The target is archaeal ribonuclease P protein component 2.

Target sequence: MKPMLPTLKEKKRYIVFEIISDEKISSILAKKTISDDCLKFLGELGVSRSGLMIISDQFKDNIGIVKANNKYVDEVKTALSLIKKIDNKKVIVNTIGVSGTLKKAKIKFIEKMEAK

Starting binder: SIEAMVEAQFDFAFAIIKKFPDNKKLVDALYDLMDEIDDLEDDGASFEEMEKLYNKILRMYDEANQ

Here is the predicted structure of the unmutated complex.
Amino acid sequence: MKPMLPTLKEKKRYIVFEIISDEKISSILAKKTISDDCLKFLGELGVSRSGLMIISDQFKDNIGIVKANNKYVDEVKTALSLIKKIDNKKVIVNTIGVSGTLKKAKIKFIEKMEAK
Amino acid sequence: SIEAMVEAQFDFAFAIIKKFPDNKKLVDALYDLMDEIDDLEDDGASFEEMEKLYNKILRMYDEANQ
Repeated sequence: MKPMLPTLKEKKRYIVFEIISDEKISSILAKKTISDDCLKFLGELGVSRSGLMIISDQFKDNIGIVKANNKYVDEVKTALSLIKKIDNKKVIVNTIGVSGTLKKAKIKFIEKMEAK
Repeated sequence: SIEAMVEAQFDFAFAIIKKFPDNKKLVDALYDLMDEIDDLEDDGASFEEMEKLYNKILRMYDEANQ
């Protein structure tokens, strides 16, 4: 069998998000809730296909980054928007931007933090 | 799993960045390496191929400690 064709591979995208809340949310709670809720909304197969990975070291001031396969960016963004509570505190999760590299996502992350 | 290995490699890369945040050359190289990890994962790289990237991260760490 030939090696997998380049046009069939799934590119990664980095989604920069903000958690709007009256309180700062810890990285640990944010990661746990995003993992649990995305599993609920996407299912085991959806999580696997999306390649969802929370970049927990890039979480500060309620701003974070997740990685997902390009084909599933819209599904992951939707799953994030359906999160309504973290640790029983009401939240709104907004997507700030989507980038093709982590370096570009980091720039958006820093810009958002500085605008706060 | 490959996914777990990728996550560990990202965690390691970020740990190095946290230790040497002012070493701009190293930080830029680690971000470029994380893009390389993504590309290999997208290409369906074997466990062995991914392990080589872990060793590359380790060498970059050792050089930073000189």

All structures and binding effects described here are predicted by computation, not measured.

## Mutant 1

The starting binder has no reliable pose, so its contacts are unknown. What do D11K in helix 1 and D38T in helix 2 do?

Prediction: Computed binding goes up sharply, and this mutant becomes the baseline. Lys11 forms a salt bridge with target Asp57, despite lying near target Lys31. Thr38 rests against target Lys12 and Lys67 and hydrogen-bonds to Tyr14 and Lys67. Either mutation could drive the gain.

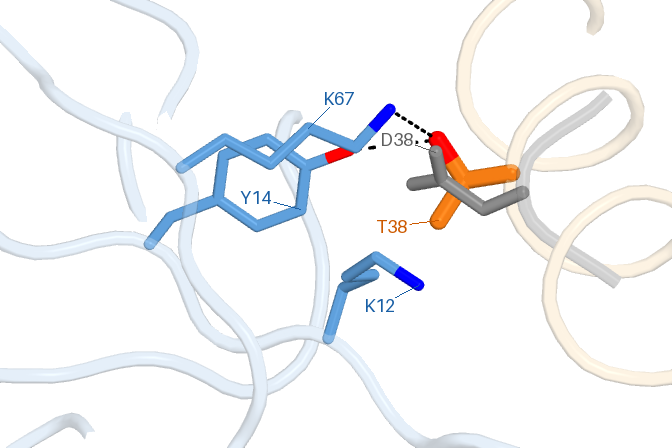
D38T, with the old side chain gray, the new one orange, and target Lys12, Tyr14 and Lys67 blue. These views use one predicted model apiece and draw its polar contacts as dashes; only those that persist from model to model count as bonds in the text.

## Mutant 2

Binder Phe10 touches target Met53 and Leu102, Tyr31 hydrogen-bonds to target Gln58, and Asp32 pairs with target Lys103. How do F10H, Y31W and D32E fare?

Prediction: The mutant is predicted to bind far worse and has no dependable pose. Glu32 keeps its charge, so the altered aromatics seem likelier causes.

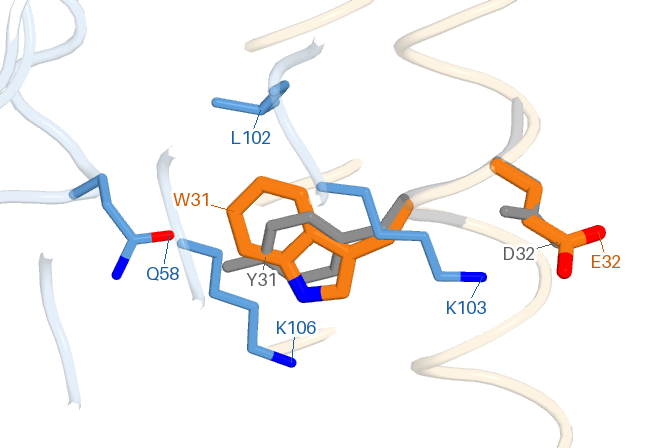
Y31W and D32E overlaid on the baseline pose, near target Gln58 and Lys103.

## Mutant 3

Binder Asp28 and Asp32 both pair with target Lys103, while Tyr31 lies against target Leu102 and Lys106. What follows from D28W, Y31T and D32W?

Prediction: Computed binding drops steeply, leaving no clear pose. Losing both salt bridges and the ring's packing is a plausible cause.

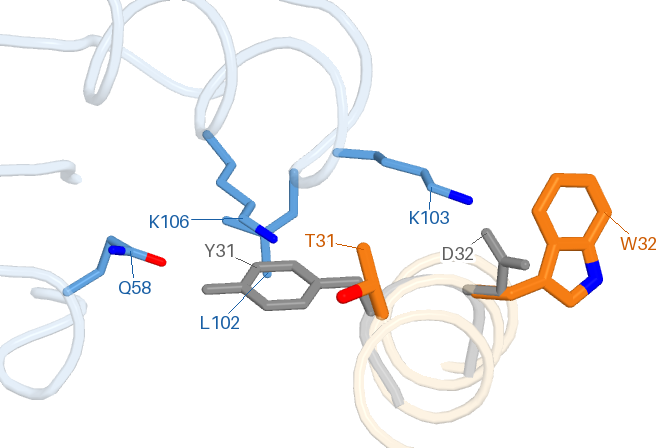
Y31T and D32W on the baseline pose, beside target Leu102, Lys103 and Lys106.

## Mutant 4

Binder Asp35 hydrogen-bonds to the backbone of target Leu102 and Lys103. What if D35L joins F10L and K11H, which alter contacts with target Met53 and Asp57?

Prediction: The mutant is much less likely to bind, by the model, and cannot be placed reliably. Leucine cannot accept those hydrogen bonds, though all three mutations may contribute.

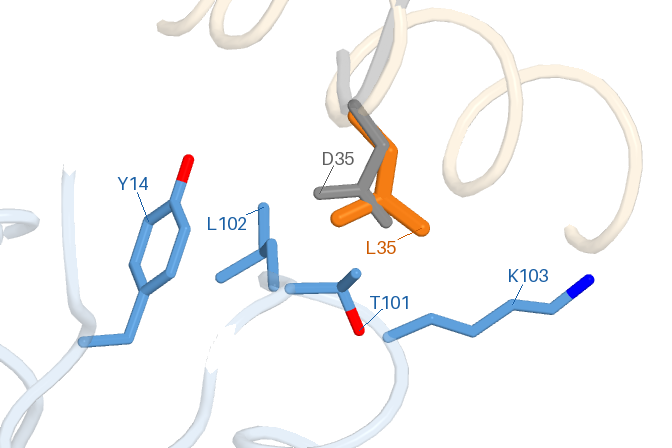
D35L on the baseline pose, by target Thr101, Leu102 and Lys103.

## Mutant 5

Binder Phe14 lies against target Ile55, Asp57 and Gln58, and Tyr31 also reaches that glutamine. What do F14W and Y31N do?

Prediction: They are expected to reduce affinity greatly, and no firm pose emerges. Tryptophan may crowd its site, while asparagine probably lacks tyrosine's reach.

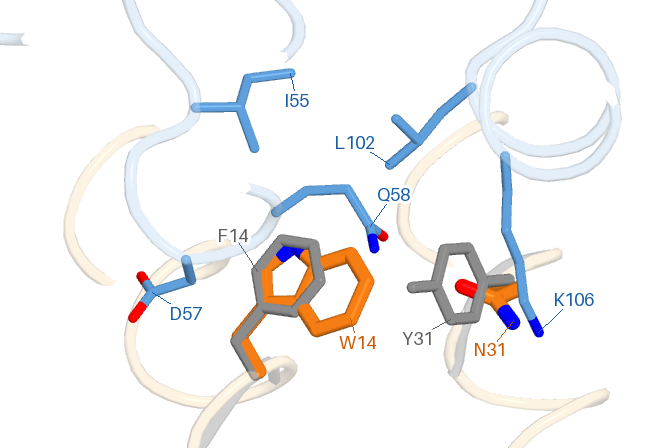
F14W and Y31N on the baseline pose, around target Ile55, Gln58 and Leu102.

## Mutant 6

Binder Phe10 touches target Met53, Asp32 pairs with target Lys103, and Thr38 hydrogen-bonds to target Tyr14 and Lys67. How do F10L, D32Y and T38Y compare?

Prediction: The mutant comes out far behind in the prediction, without a settled pose. Tyrosine may be too large for threonine's site, and an aromatic contact and a charge disappear too.

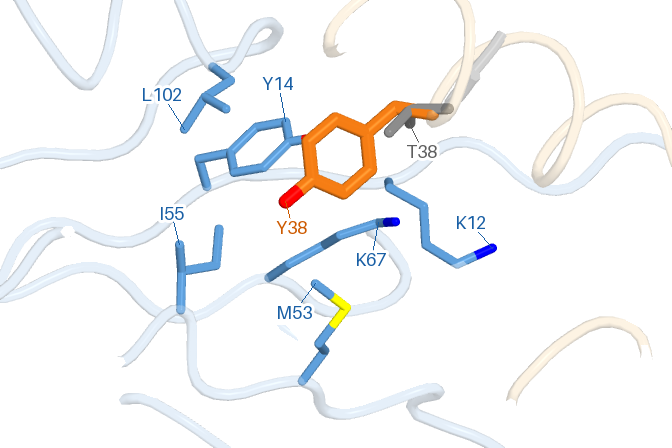
T38Y on the baseline pose, among target Lys12, Tyr14 and Lys67.

## Mutant 7

Binder Met34 touches target Leu102, Asp42 pairs with target Lys12, and loop residue Gly44 makes no lasting contact. What about M34Y, D42Y and G44L?

Prediction: Computed binding falls a long way, and the pose becomes uncertain. Removing an acid beside the target's lysine-rich stretch may hurt, as may the added bulk.

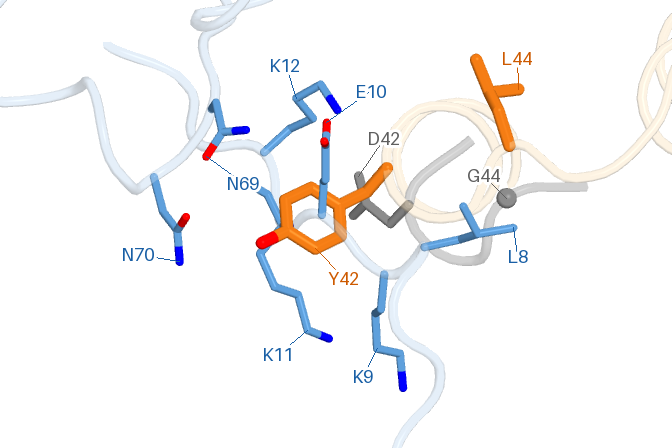
D42Y and G44L on the baseline pose, near target Lys9 through Lys12.

## Mutant 8

Binder Glu3 grazes target Ser48 and Gly51, while Lys24 and Leu33 have no regular partner on the target. What do E3A, K24P and L33V bring?

Prediction: The mutant is predicted to bind better and becomes the baseline. None of the new residues steadily touches the target, so contacts do not explain the gain.

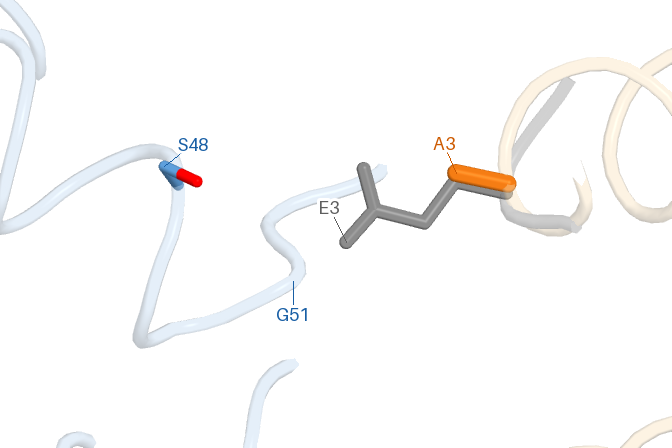
E3A with target Ser48 and Gly51.

## Mutant 9

Binder Phe10, Phe14 and Tyr31 together cover target Met53, Ile55 and Leu102. What happens with F10N, F14L and Y31N?

Prediction: Modelled binding is far weaker, with no trustworthy pose. The smaller side chains probably leave this hydrophobic patch poorly covered.

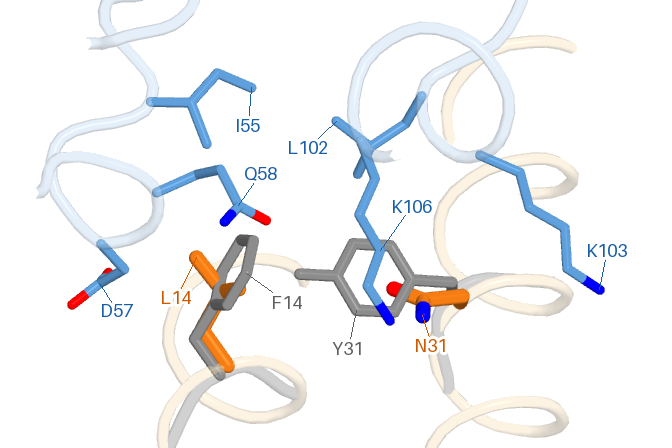
F14L and Y31N on the baseline pose, facing target Ile55, Gln58 and Leu102.

## Mutant 10

Binder Phe14 touches target Asp57, Lys18 forms a salt bridge with it, and Thr38 hydrogen-bonds to target Tyr14 and Lys67. How do F14Y, K18E and T38V fare?

Prediction: Expected affinity drops heavily, and the binder loses its defined pose. Glu18 may repel target Asp57, and valine matches threonine's size but lacks its hydroxyl.

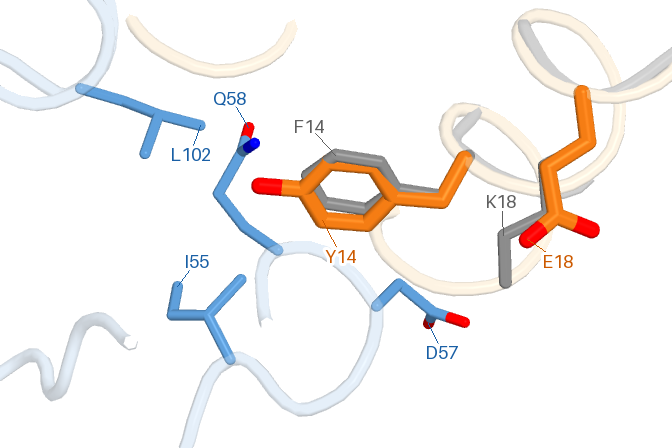
F14Y and K18E on the baseline pose, near target Ile55, Asp57 and Gln58.

## Mutant 11

Binder Glu7 pairs with target Lys31 and touches Met53, while binder Lys11 sits near that same lysine. What do E7Q and K11D do?

Prediction: Computed binding goes down. Gln7 still touches target Met53 but loses the salt bridge, and Asp11 lies near target Asp57. The mutant seemingly trades one repulsion for another while giving up an attraction.

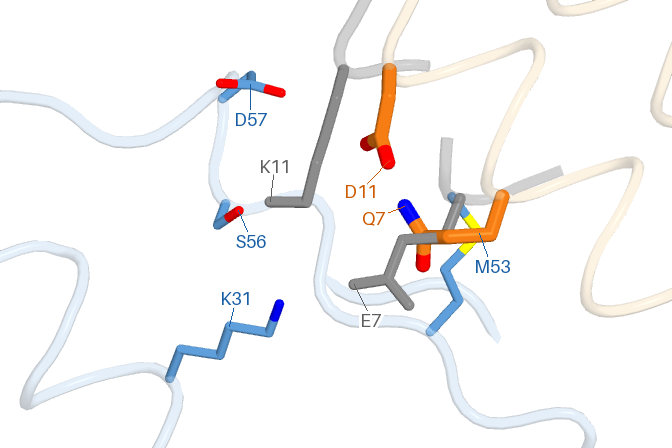
E7Q and K11D with target Lys31, Met53 and Asp57.

## Mutant 12

Binder Lys18 pairs with target Asp57, while Ile57 and Leu58 in binder helix 3 make no lasting target contact. What follows from K18R, I57L and L58Q?

Prediction: The mutant comes out ahead in the prediction, and all three mutations are kept. Arg18 retains the salt bridge. Its broader charged group may suit aspartate, but its share of the gain is unknown.

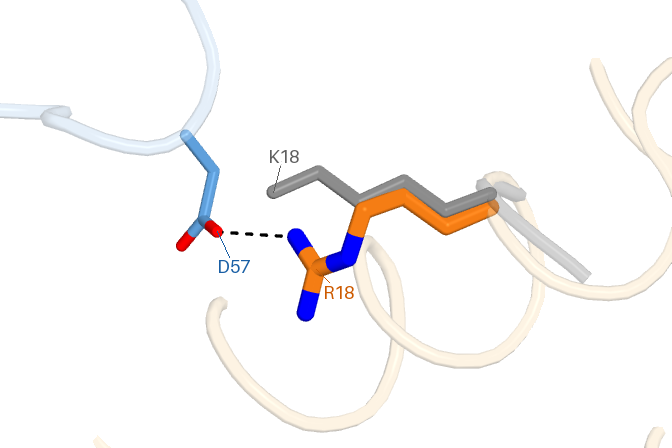
K18R with target Asp57.

## Mutant 13

Binder Val6 brushes target Met53 and Lys67, and Asp43 pairs with target Lys9. How do V6I and D43G compare?

Prediction: The mutant is predicted to bind worse. Ile6 remains peripheral, and Gly43 only grazes target Thr7. Binder Glu41 gains contact with target Lys12, but Thr38 lets go of target Lys67. That loss and the missing salt bridge probably outweigh the new contact.

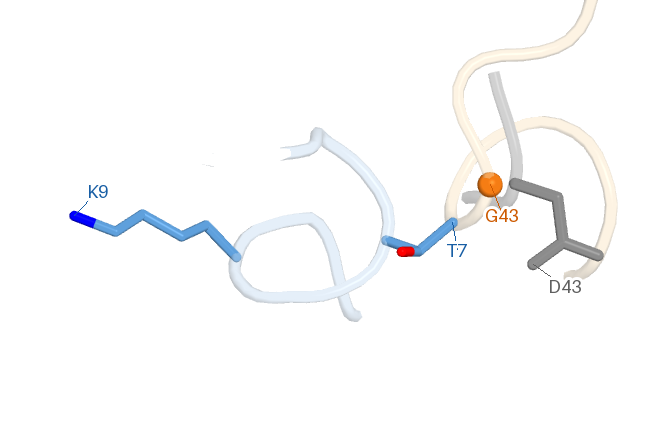
D43G with target Thr7 and Lys9.

## Mutant 14

Neither binder Leu40 in helix 2 nor Phe47 in helix 3 consistently touches the target. What do L40K and F47P do?

Prediction: They are expected to enhance affinity, and both enter the baseline. Neither new residue engages the target, so any benefit may come through the binder's own fold.

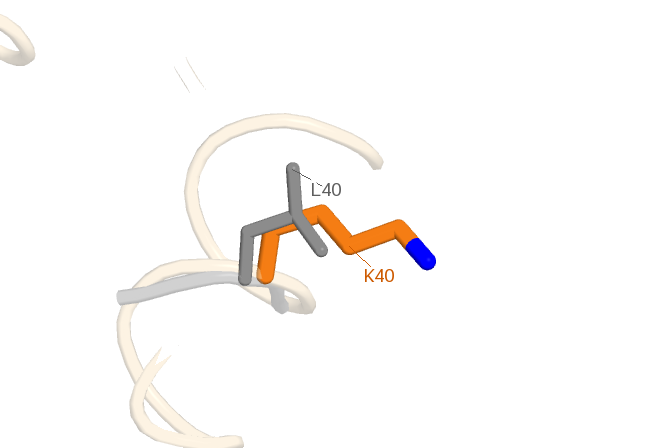
L40K, with no target residue near enough to draw.

## Mutant 15

Binder Phe10 rests on target Met53 and Leu102, and Lys11 bonds with target Ser56 and Asp57. What about F10K and K11E?

Prediction: Binding is far less likely, by the model, and no convincing pose remains. A charge on the hydrophobic patch and an acid near target Asp57 could both be costly.

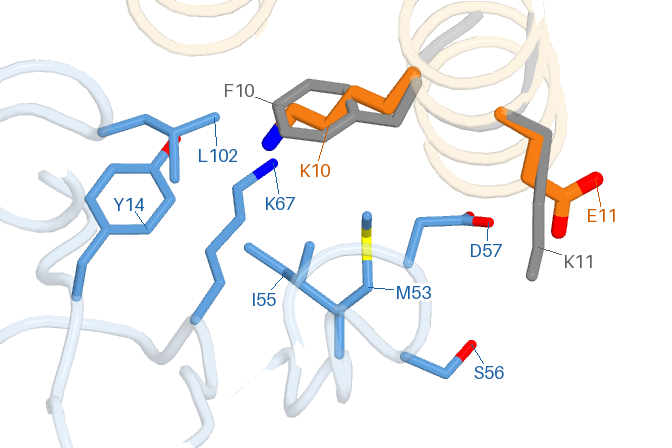
F10K and K11E on the baseline pose, near target Met53, Asp57 and Leu102.

## Mutant 16

Binder Glu7 touches target Met53, Tyr31 hydrogen-bonds to target Gln58, and Asp32 pairs with target Lys103. What happens with E7I, Y31T and D32Y?

Prediction: The mutant falls well behind in the prediction, its pose unresolved. It shares Y31T and the loss of Asp32 with mutant 3, suggesting a common cause for the large drop.

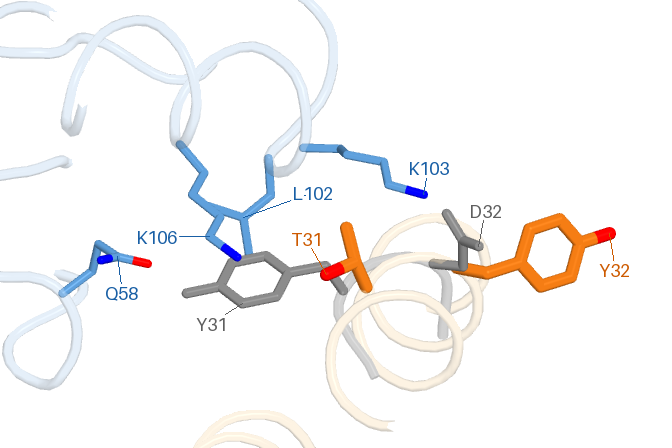
Y31T and D32Y on the baseline pose, beside target Gln58 and Lys103.

## Mutant 17

Binder Lys11, Tyr31 and Asp32 make polar contacts with target Asp57, Gln58 and Lys103, respectively. How do K11L, Y31F and D32A fare?

Prediction: Computed binding goes down sharply, although a pose survives. Phe31 still lies against target Gln58, Leu102 and Lys106, without the hydrogen bond. Leu11 and Ala32 make no lasting contact, and binder Asp28 also loses its salt bridge to target Lys103. Packing alone appears unable to replace these polar contacts.

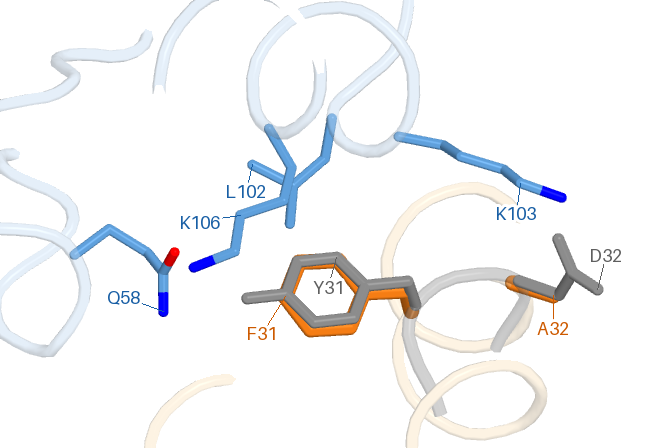
Y31F and D32A with target Gln58, Leu102, Lys103 and Lys106.

## What the predictions favor

The best design is mutant 14, predicted to bind far better than the start. It carries E3A, D11K, K18R, K24P, L33V, D38T, L40K, F47P, I57L and L58Q.

Final binder: SIAAMVEAQFKFAFAIIRKFPDNPKLVDALYDVMDEITDKEDDGASPEEMEKLYNKLQRMYDEANQ

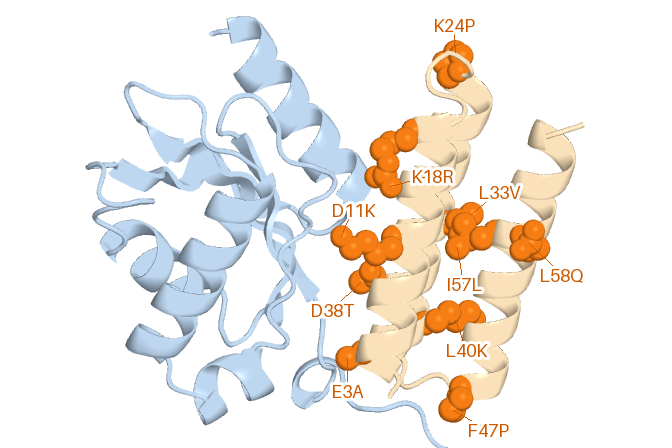
The final complex, with the target pale blue, the binder pale orange and the mutated side chains as orange spheres.

The predictions favor a hydrophobic center ringed by matched charges and hydrogen bonds, all on binder helices 1 and 2. Because the mutations come in groups, each position's role is inferred. Binder Phe10, Phe14, Tyr31 and Met34 cover target Met53, Ile55 and Leu102, with the tyrosine also hydrogen-bonding to target Gln58.

Around this center, the model prefers positive side chains at binder positions 11 and 18, facing target Asp57. It favors acids at 28 and 32 for target Lys103, and at 41, 42 and 43 for target Lys67, Lys12 and Lys9. Short polar residues complete the interface: Asp35 bonds to the target backbone, and Thr38 to target Tyr14 and Lys67.

The changes to avoid, by these predictions, are replacing the central aromatics, putting acids near target Asp57, stripping the acids that face target lysines, and placing bulky or nonpolar residues at binder positions 35 and 38.